The starting design was a nanobody of 122 residues, modelled against a largely helical surface of eukaryotic translation initiation factor 4E from Naegleria. All structures and outcomes here were computed, and none was checked by experiment. Residues are numbered sequentially along each chain, without an antibody numbering scheme.

Target sequence: MSNPTDTENHTTQSPWTLWYHSPRSKINEQNYKAFFTKVKTFNTVEDFWRLFNNVRSPSCLPIGTTYYLMRDGIKPEWEDPQCINGGEMVFSFTKKSRQEADQWWLFSCIMCIGENFIGLGNNICGCIVANRKSMIRISFWLATDEEEYVKRLEDQCKSVFEILSAGSTLFKFDFRSFRANLSKIQDHKE

Starting nanobody: QVQLVESGGGSVQAGGSLRLSCAASGSELGNFPVGWYRQAPGKQRELVAAILGLFFRNYADFVKGRFTISRDNAKNTVYLQMNSLKPEDTAVYYCKAYVFSKSKPSKNNDYWGQGTQVTVSS

In CDR2, the binder's L52 and F56 covered a hydrophobic patch that included the target's W49, F107, I110 and L164. P33 of CDR1 rested on the target's V160 and I163, while the binder's Y37 and N58 hydrogen-bonded to nearby target backbone. CDR3 lay along the target's Q156, S159 and E162. Each candidate was made from the best design so far, called the template, and compared with it. Replacements always refer to the binder.

The first candidate changed K to P at position 104 and D to R at position 110. K104 had no lasting contact, while D110 hydrogen-bonded to the target's S159 but sat near the similarly charged E162. Its affinity was estimated to be far higher than the starting design's, and it became the template. R110 formed salt bridges with the target's D155 and E162 and a hydrogen bond to the D155 backbone. Turning repulsion into attraction probably helped, although P104, which made no steady contact, may have contributed.

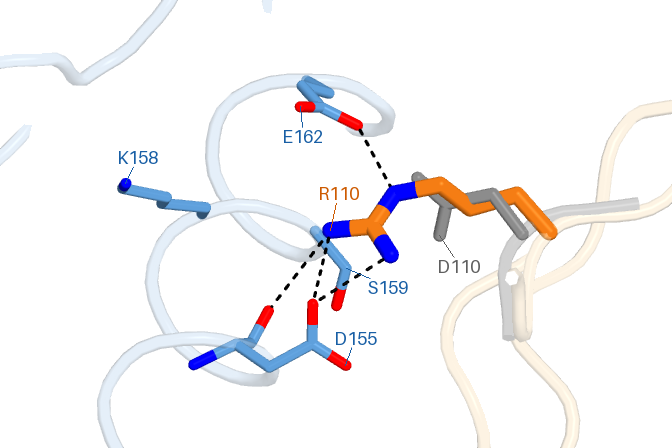
D to R at position 110 near the target's D155, S159 and E162, with the old side chain gray, the new one orange and target residues blue. In every panel, a dashed line is a polar contact in that particular model; a bond that most other predictions lack is treated as absent in the text.

The next candidate changed F to T at position 32, G to K at 53 and F to L at 55. These residues had respectively met the target's I118, grazed N116 and touched V45. Scoring placed it far below the template. T32 kept its contact, K53 hydrogen-bonded to the target's G114 backbone and L55 moved to H10, but the binder's A50 and L52 lost contacts. Removing aromatic surface and crowding CDR2 may have outweighed the new bond.

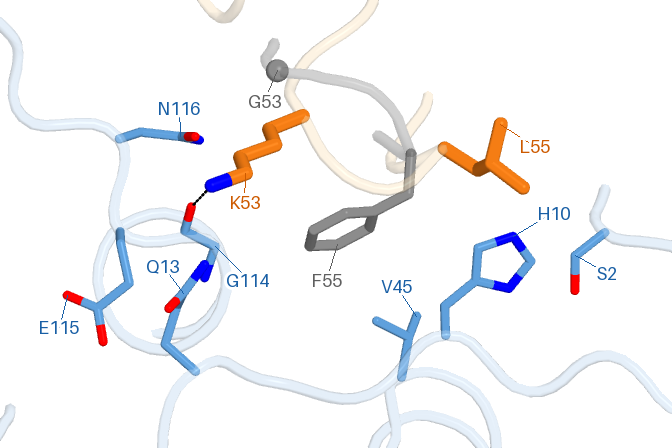
F to L at position 55 and G to K at 53, with the target's H10, V45, G114 and N116.

Then came K to R at position 102, P to R at 105 and R back to D at 110. K102 had no stable partner, P105 lay against the target's E148 and R152, and R110 bridged D155 and E162. Predicted binding worsened sharply. Neither new arginine found a steady contact, and D110 again faced the target's E162. Both the returning repulsion and the lost proline contacts were plausible causes.

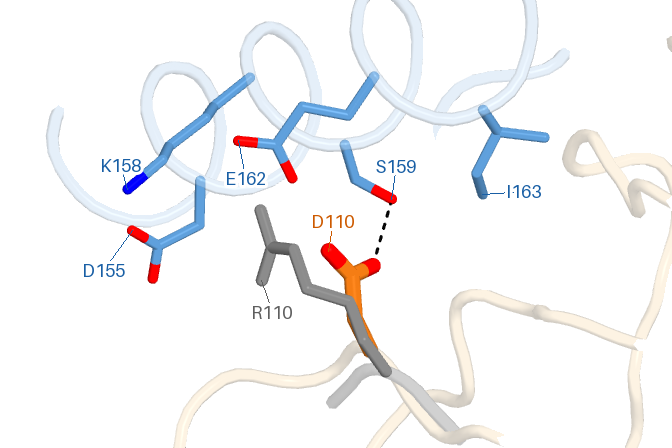
R to D at position 110, beside the target's D155, S159 and E162.

Another candidate changed F to L at position 32, beside the target's I118, and F to Y at 56, within the hydrophobic patch. Its affinity was estimated to be lower than the template's. L32 kept the target's I118 and added Q156, and Y56 retained the same neighbors, though the binder's A50 lost touch with I163. The contacts explained little, but a hydroxyl may have been costly in such nonpolar surroundings.

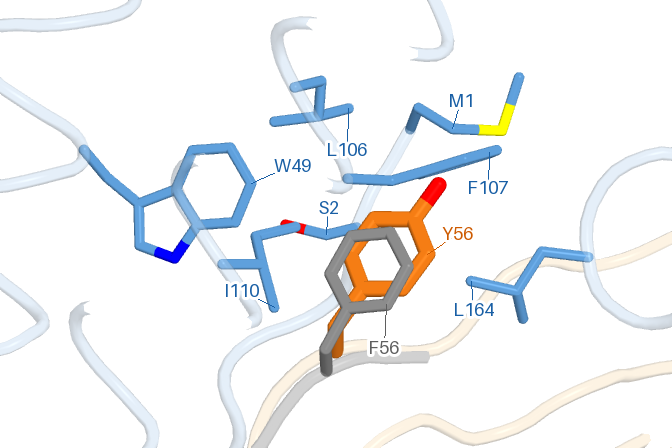
F to Y at position 56, among the target's W49, L106, F107, I110 and L164.

In CDR3, Y to W at position 98 was paired with F to V at 100. Y98 had hydrogen-bonded to the target's D155 and leaned on Q156 and S159, while F100 touched I118. Scoring put the pair well below the template. W98 kept the packing but not the hydrogen bond, and V100 still reached the target's I118. Losing the tyrosine hydroxyl was one likely cost.

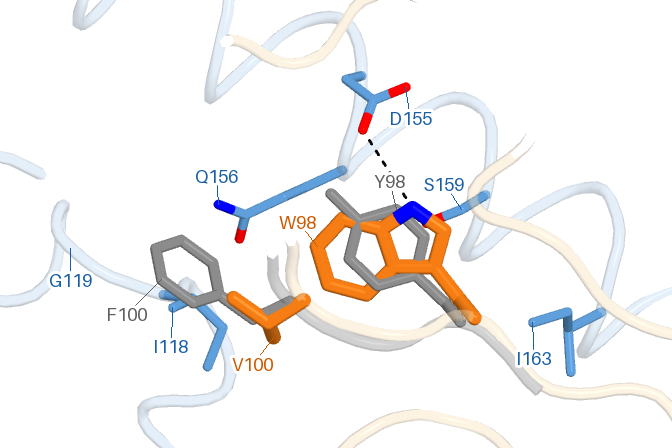
Y to W at position 98 and F to V at 100, with the target's I118, D155, Q156 and S159.

The following candidate changed G to N at position 35 and L to F at 52. G35 had just brushed the target's I163, and L52 sat against N116, V160 and L164. Binding was predicted to worsen greatly. The nanobody could not be placed reliably, so there were no new contacts to interpret. Both replacements added bulk where space may have been scarce.

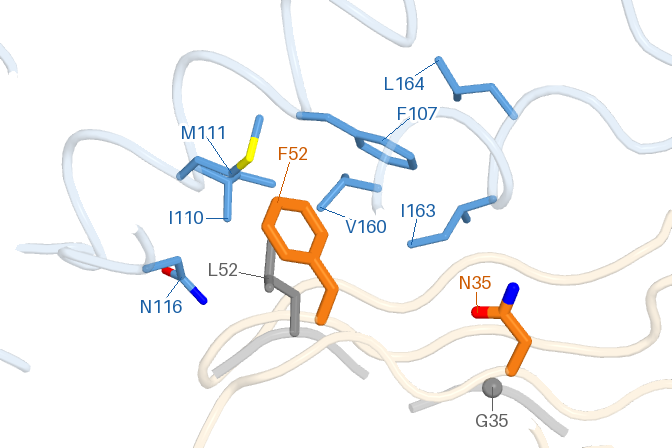
L to F at position 52 and G to N at 35, near the target's N116, V160, I163 and L164.

L to F at position 52 was also tried with F to R at 32 and G to L at 35. The old residues at these last two sites lay by the target's I118 and I163. Estimated affinity was far below the template's, and the binding mode was again uncertain. Crowding could have been responsible, as could a charge introduced beside hydrophobic residues.

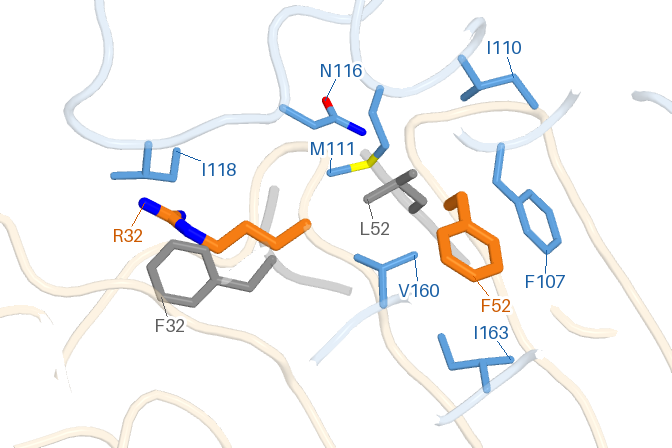
L to F at position 52 and F to R at 32, with the target's N116, I118 and V160.

Next were L to I at position 52, F to L at 56 and Y to N at 98. L52 and F56 had covered the hydrophobic patch, and Y98 had bonded to the target's D155. Scoring ranked this candidate far beneath the template. The nanobody shifted: I52 retained only the target's V160, L56 only F107 and I110, and N98 bonded to S159 instead. The binder's N58 also lost its hydrogen bond. Smaller or differently branched side chains apparently filled the surface less well.

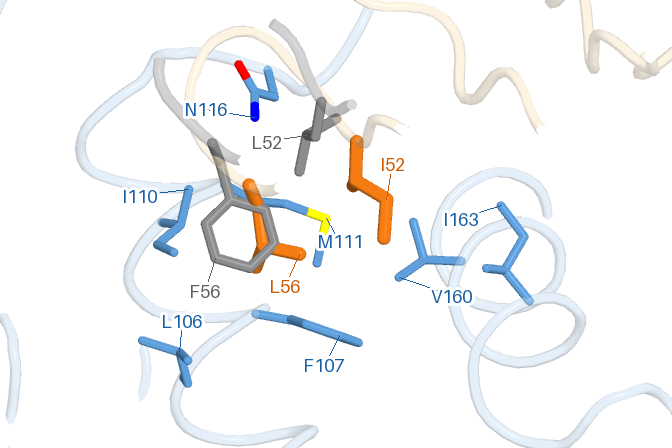
F to L at position 56 and L to I at 52, with the target's F107, I110 and V160.

A further candidate changed N to M at position 58, K to A at 102 and P to D at 105. N58 had hydrogen-bonded to the target's L164 backbone, K102 had no regular contact, and P105 met E148 and R152. Predicted binding fell steeply, and no dependable arrangement emerged. Methionine cannot reproduce the amide's hydrogen bond, and removing proline may have loosened CDR3, but the causes could not be separated.

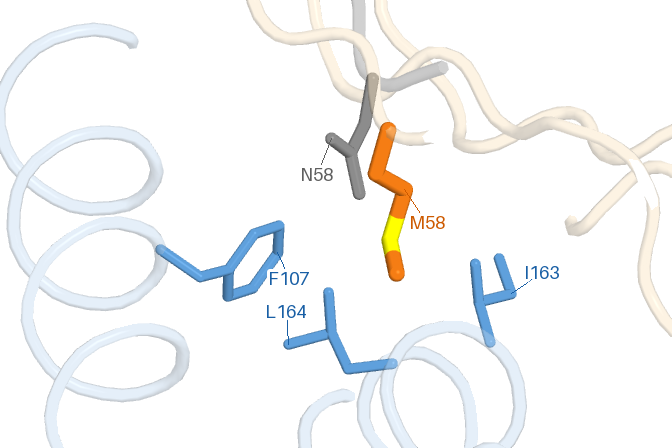
N to M at position 58, near the target's F107, I163 and L164.

N to K at position 31 was then combined with L to D at 54. N31 had only skimmed the target's N116, and L54 had no persistent contact. Affinity was estimated to be higher than the template's, so both replacements were carried forward. The K31 backbone hydrogen-bonded to the target's N116, while D54 remained unengaged. The binder's F32 gained contacts with M111, S159 and V160 of the target, suggesting that CDR1 had settled more closely.

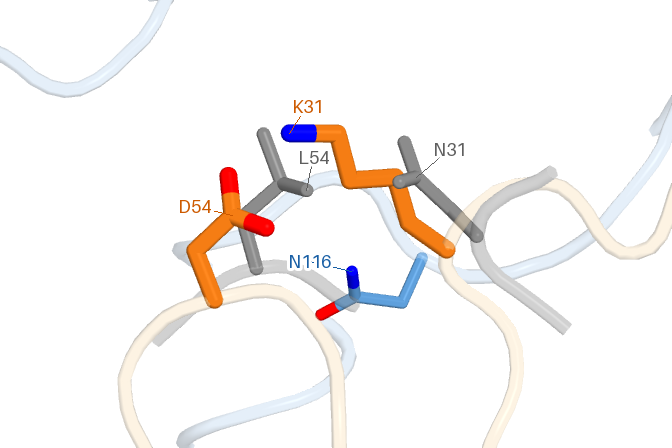
N to K at position 31 and L to D at 54, with the target's N116.

The next pair was P to I at position 33 and A to I at 97. P33 had nestled among the target's M111, V160, I163 and L164, and A97 lightly touched I163. Scoring placed the candidate far below the new template. I33 kept only the target's V160 and I163, I97 had no steady partner, and the binder's F32 lost some of its recent contacts. Proline's rigid ring may have been holding CDR1 in shape.

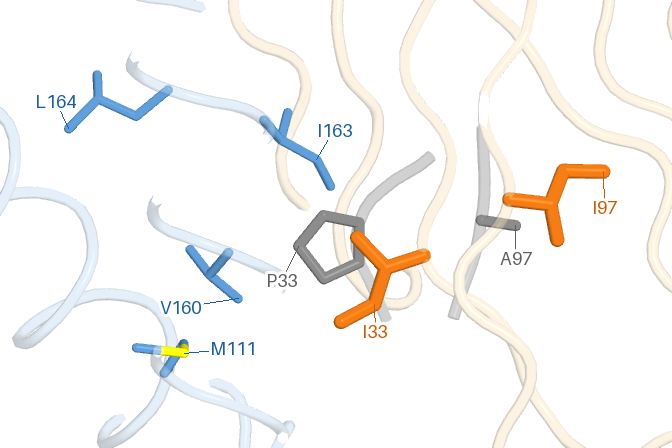
P to I at position 33 and A to I at 97, with the target's M111, V160, I163 and L164.

Another CDR3 candidate changed F to L at position 100, K to A at 102 and N to S at 108. Only F100 had a consistent partner, the target's I118. Predicted binding improved, and this became the template. L100 preserved that contact, while A102 and S108 made no lasting ones. The contacts did not account for the gain, and no single replacement could be credited.

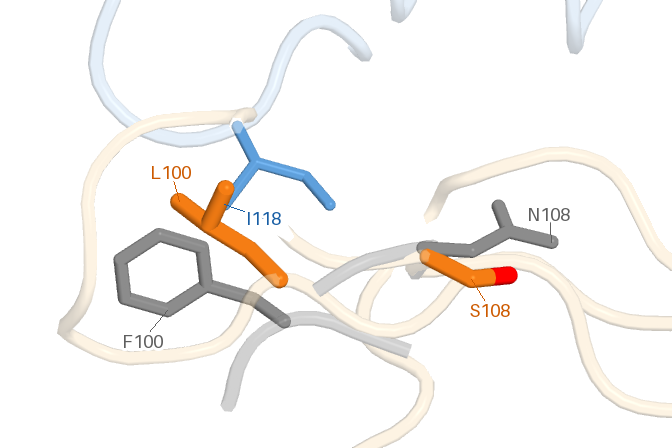
F to L at position 100 and N to S at 108, with the target's I118.

In CDR2, L to T at position 52 was joined by G to N at 53. L52 now touched the target's I110, M111, N116 and L164, while G53 grazed N116. Affinity was estimated to be much lower than the template's, and the placement was unreliable. Threonine offered less hydrophobic surface, and the loop may have needed glycine's small size or flexibility.

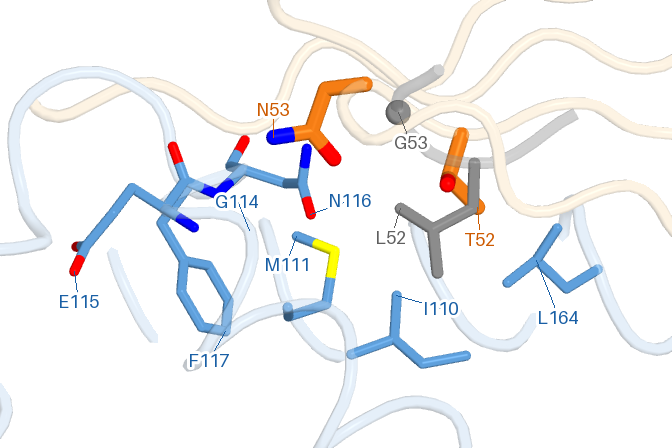
L to T at position 52 and G to N at 53, laid onto the template's pose near the target's I110, M111, N116 and L164.

The next candidate changed F to L at position 55, K to D at 96 and N to S at 109. F55 had touched the target's H10 and V45, K96 formed a salt bridge with E162 and rested on I163, and N109 brushed D155. Scoring left it far behind the template. L55 met the target's V45, I110 and I113, S109 had no stable contact, and the binder's F32 lost packing. D96 gave up the salt bridge, probably a substantial cost at this acidic site.

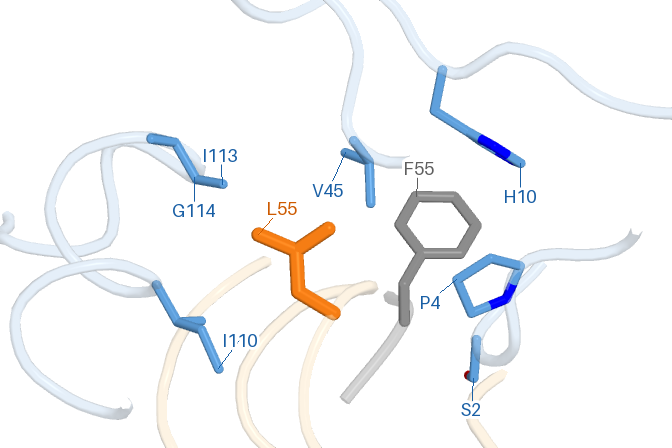
F to L at position 55, with the target's H10, V45, I110 and I113.

F to H at position 32 was tested alongside G to M at 35. F32 by now spanned the target's M111, I118, Q156, S159, V160 and I163, with the binder's G35 just reaching I163. Computed binding worsened greatly, and the model could not settle on a position for the nanobody. A more polar ring may have suited this site poorly, and methionine may have lacked room.

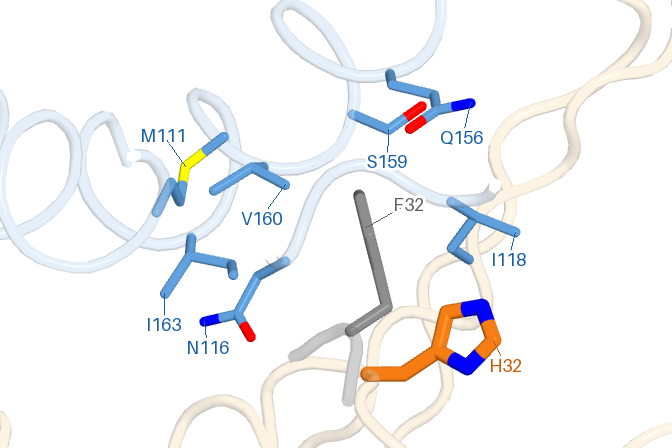
F to H at position 32, among the target's M111, I118, Q156, S159, V160 and I163.

Then came G to K at position 35, L to I at 52 and Y to F at 98. G35 bordered the target's I163, L52 lay in the hydrophobic patch, and Y98 hydrogen-bonded to D155. Estimated affinity was far lower than the template's, with no trustworthy binding mode. Added bulk and charge, altered branching and the missing hydroxyl were all possible reasons.

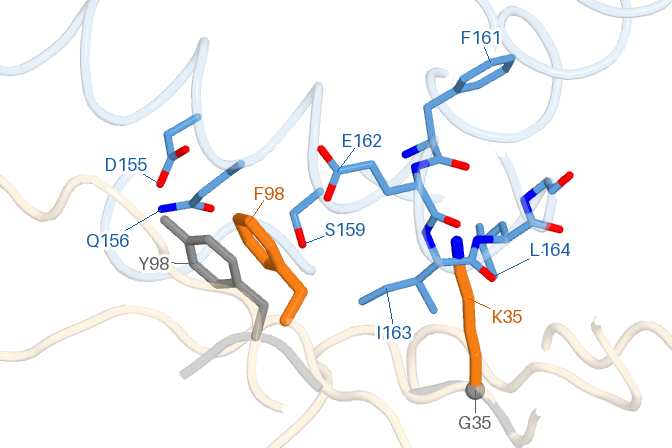
Y to F at position 98 and G to K at 35, laid onto the template's pose near the target's D155, S159 and I163.

The best design overall carried K31, D54, L100, A102, P104, S108 and R110 as its replacements. Its interface was modelled with confidence, and its predicted binding was far better than the starting design's.

Final nanobody: QVQLVESGGGSVQAGGSLRLSCAASGSELGKFPVGWYRQAPGKQRELVAAILGDFFRNYADFVKGRFTISRDNAKNTVYLQMNSLKPEDTAVYYCKAYVLSASPPSKSNRYWGQGTQVTVSS

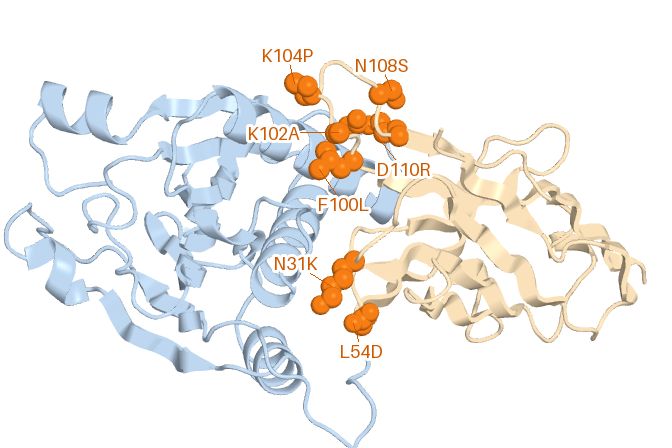
The final complex, with the target pale blue, the binder pale orange and side chains that differ from the start as orange spheres.

For this target, the predictions favored a closely fitted hydrophobic center. The binder's F32, P33, L52 and F56 covered the surface around the target's F107, I110, M111, V160 and I163, with the binder's F55 alongside. Position 100 accepted leucine or phenylalanine against the target's I118. At the acidic edge formed by the target's D155 and E162, the predictions favored positive side chains at binder positions 96 and 110 and a tyrosine hydroxyl at 98. The binder's Y37, N58 and the backbone at 31 supplied further hydrogen bonds.

The predictions argued against acidic residues at binder positions 96 and 110, polar or reshaped side chains in the hydrophobic center, larger residues in place of G35 or G53, and loss of P33 or P105. Because every candidate combined replacements, these preferences remained inferences about the individual positions.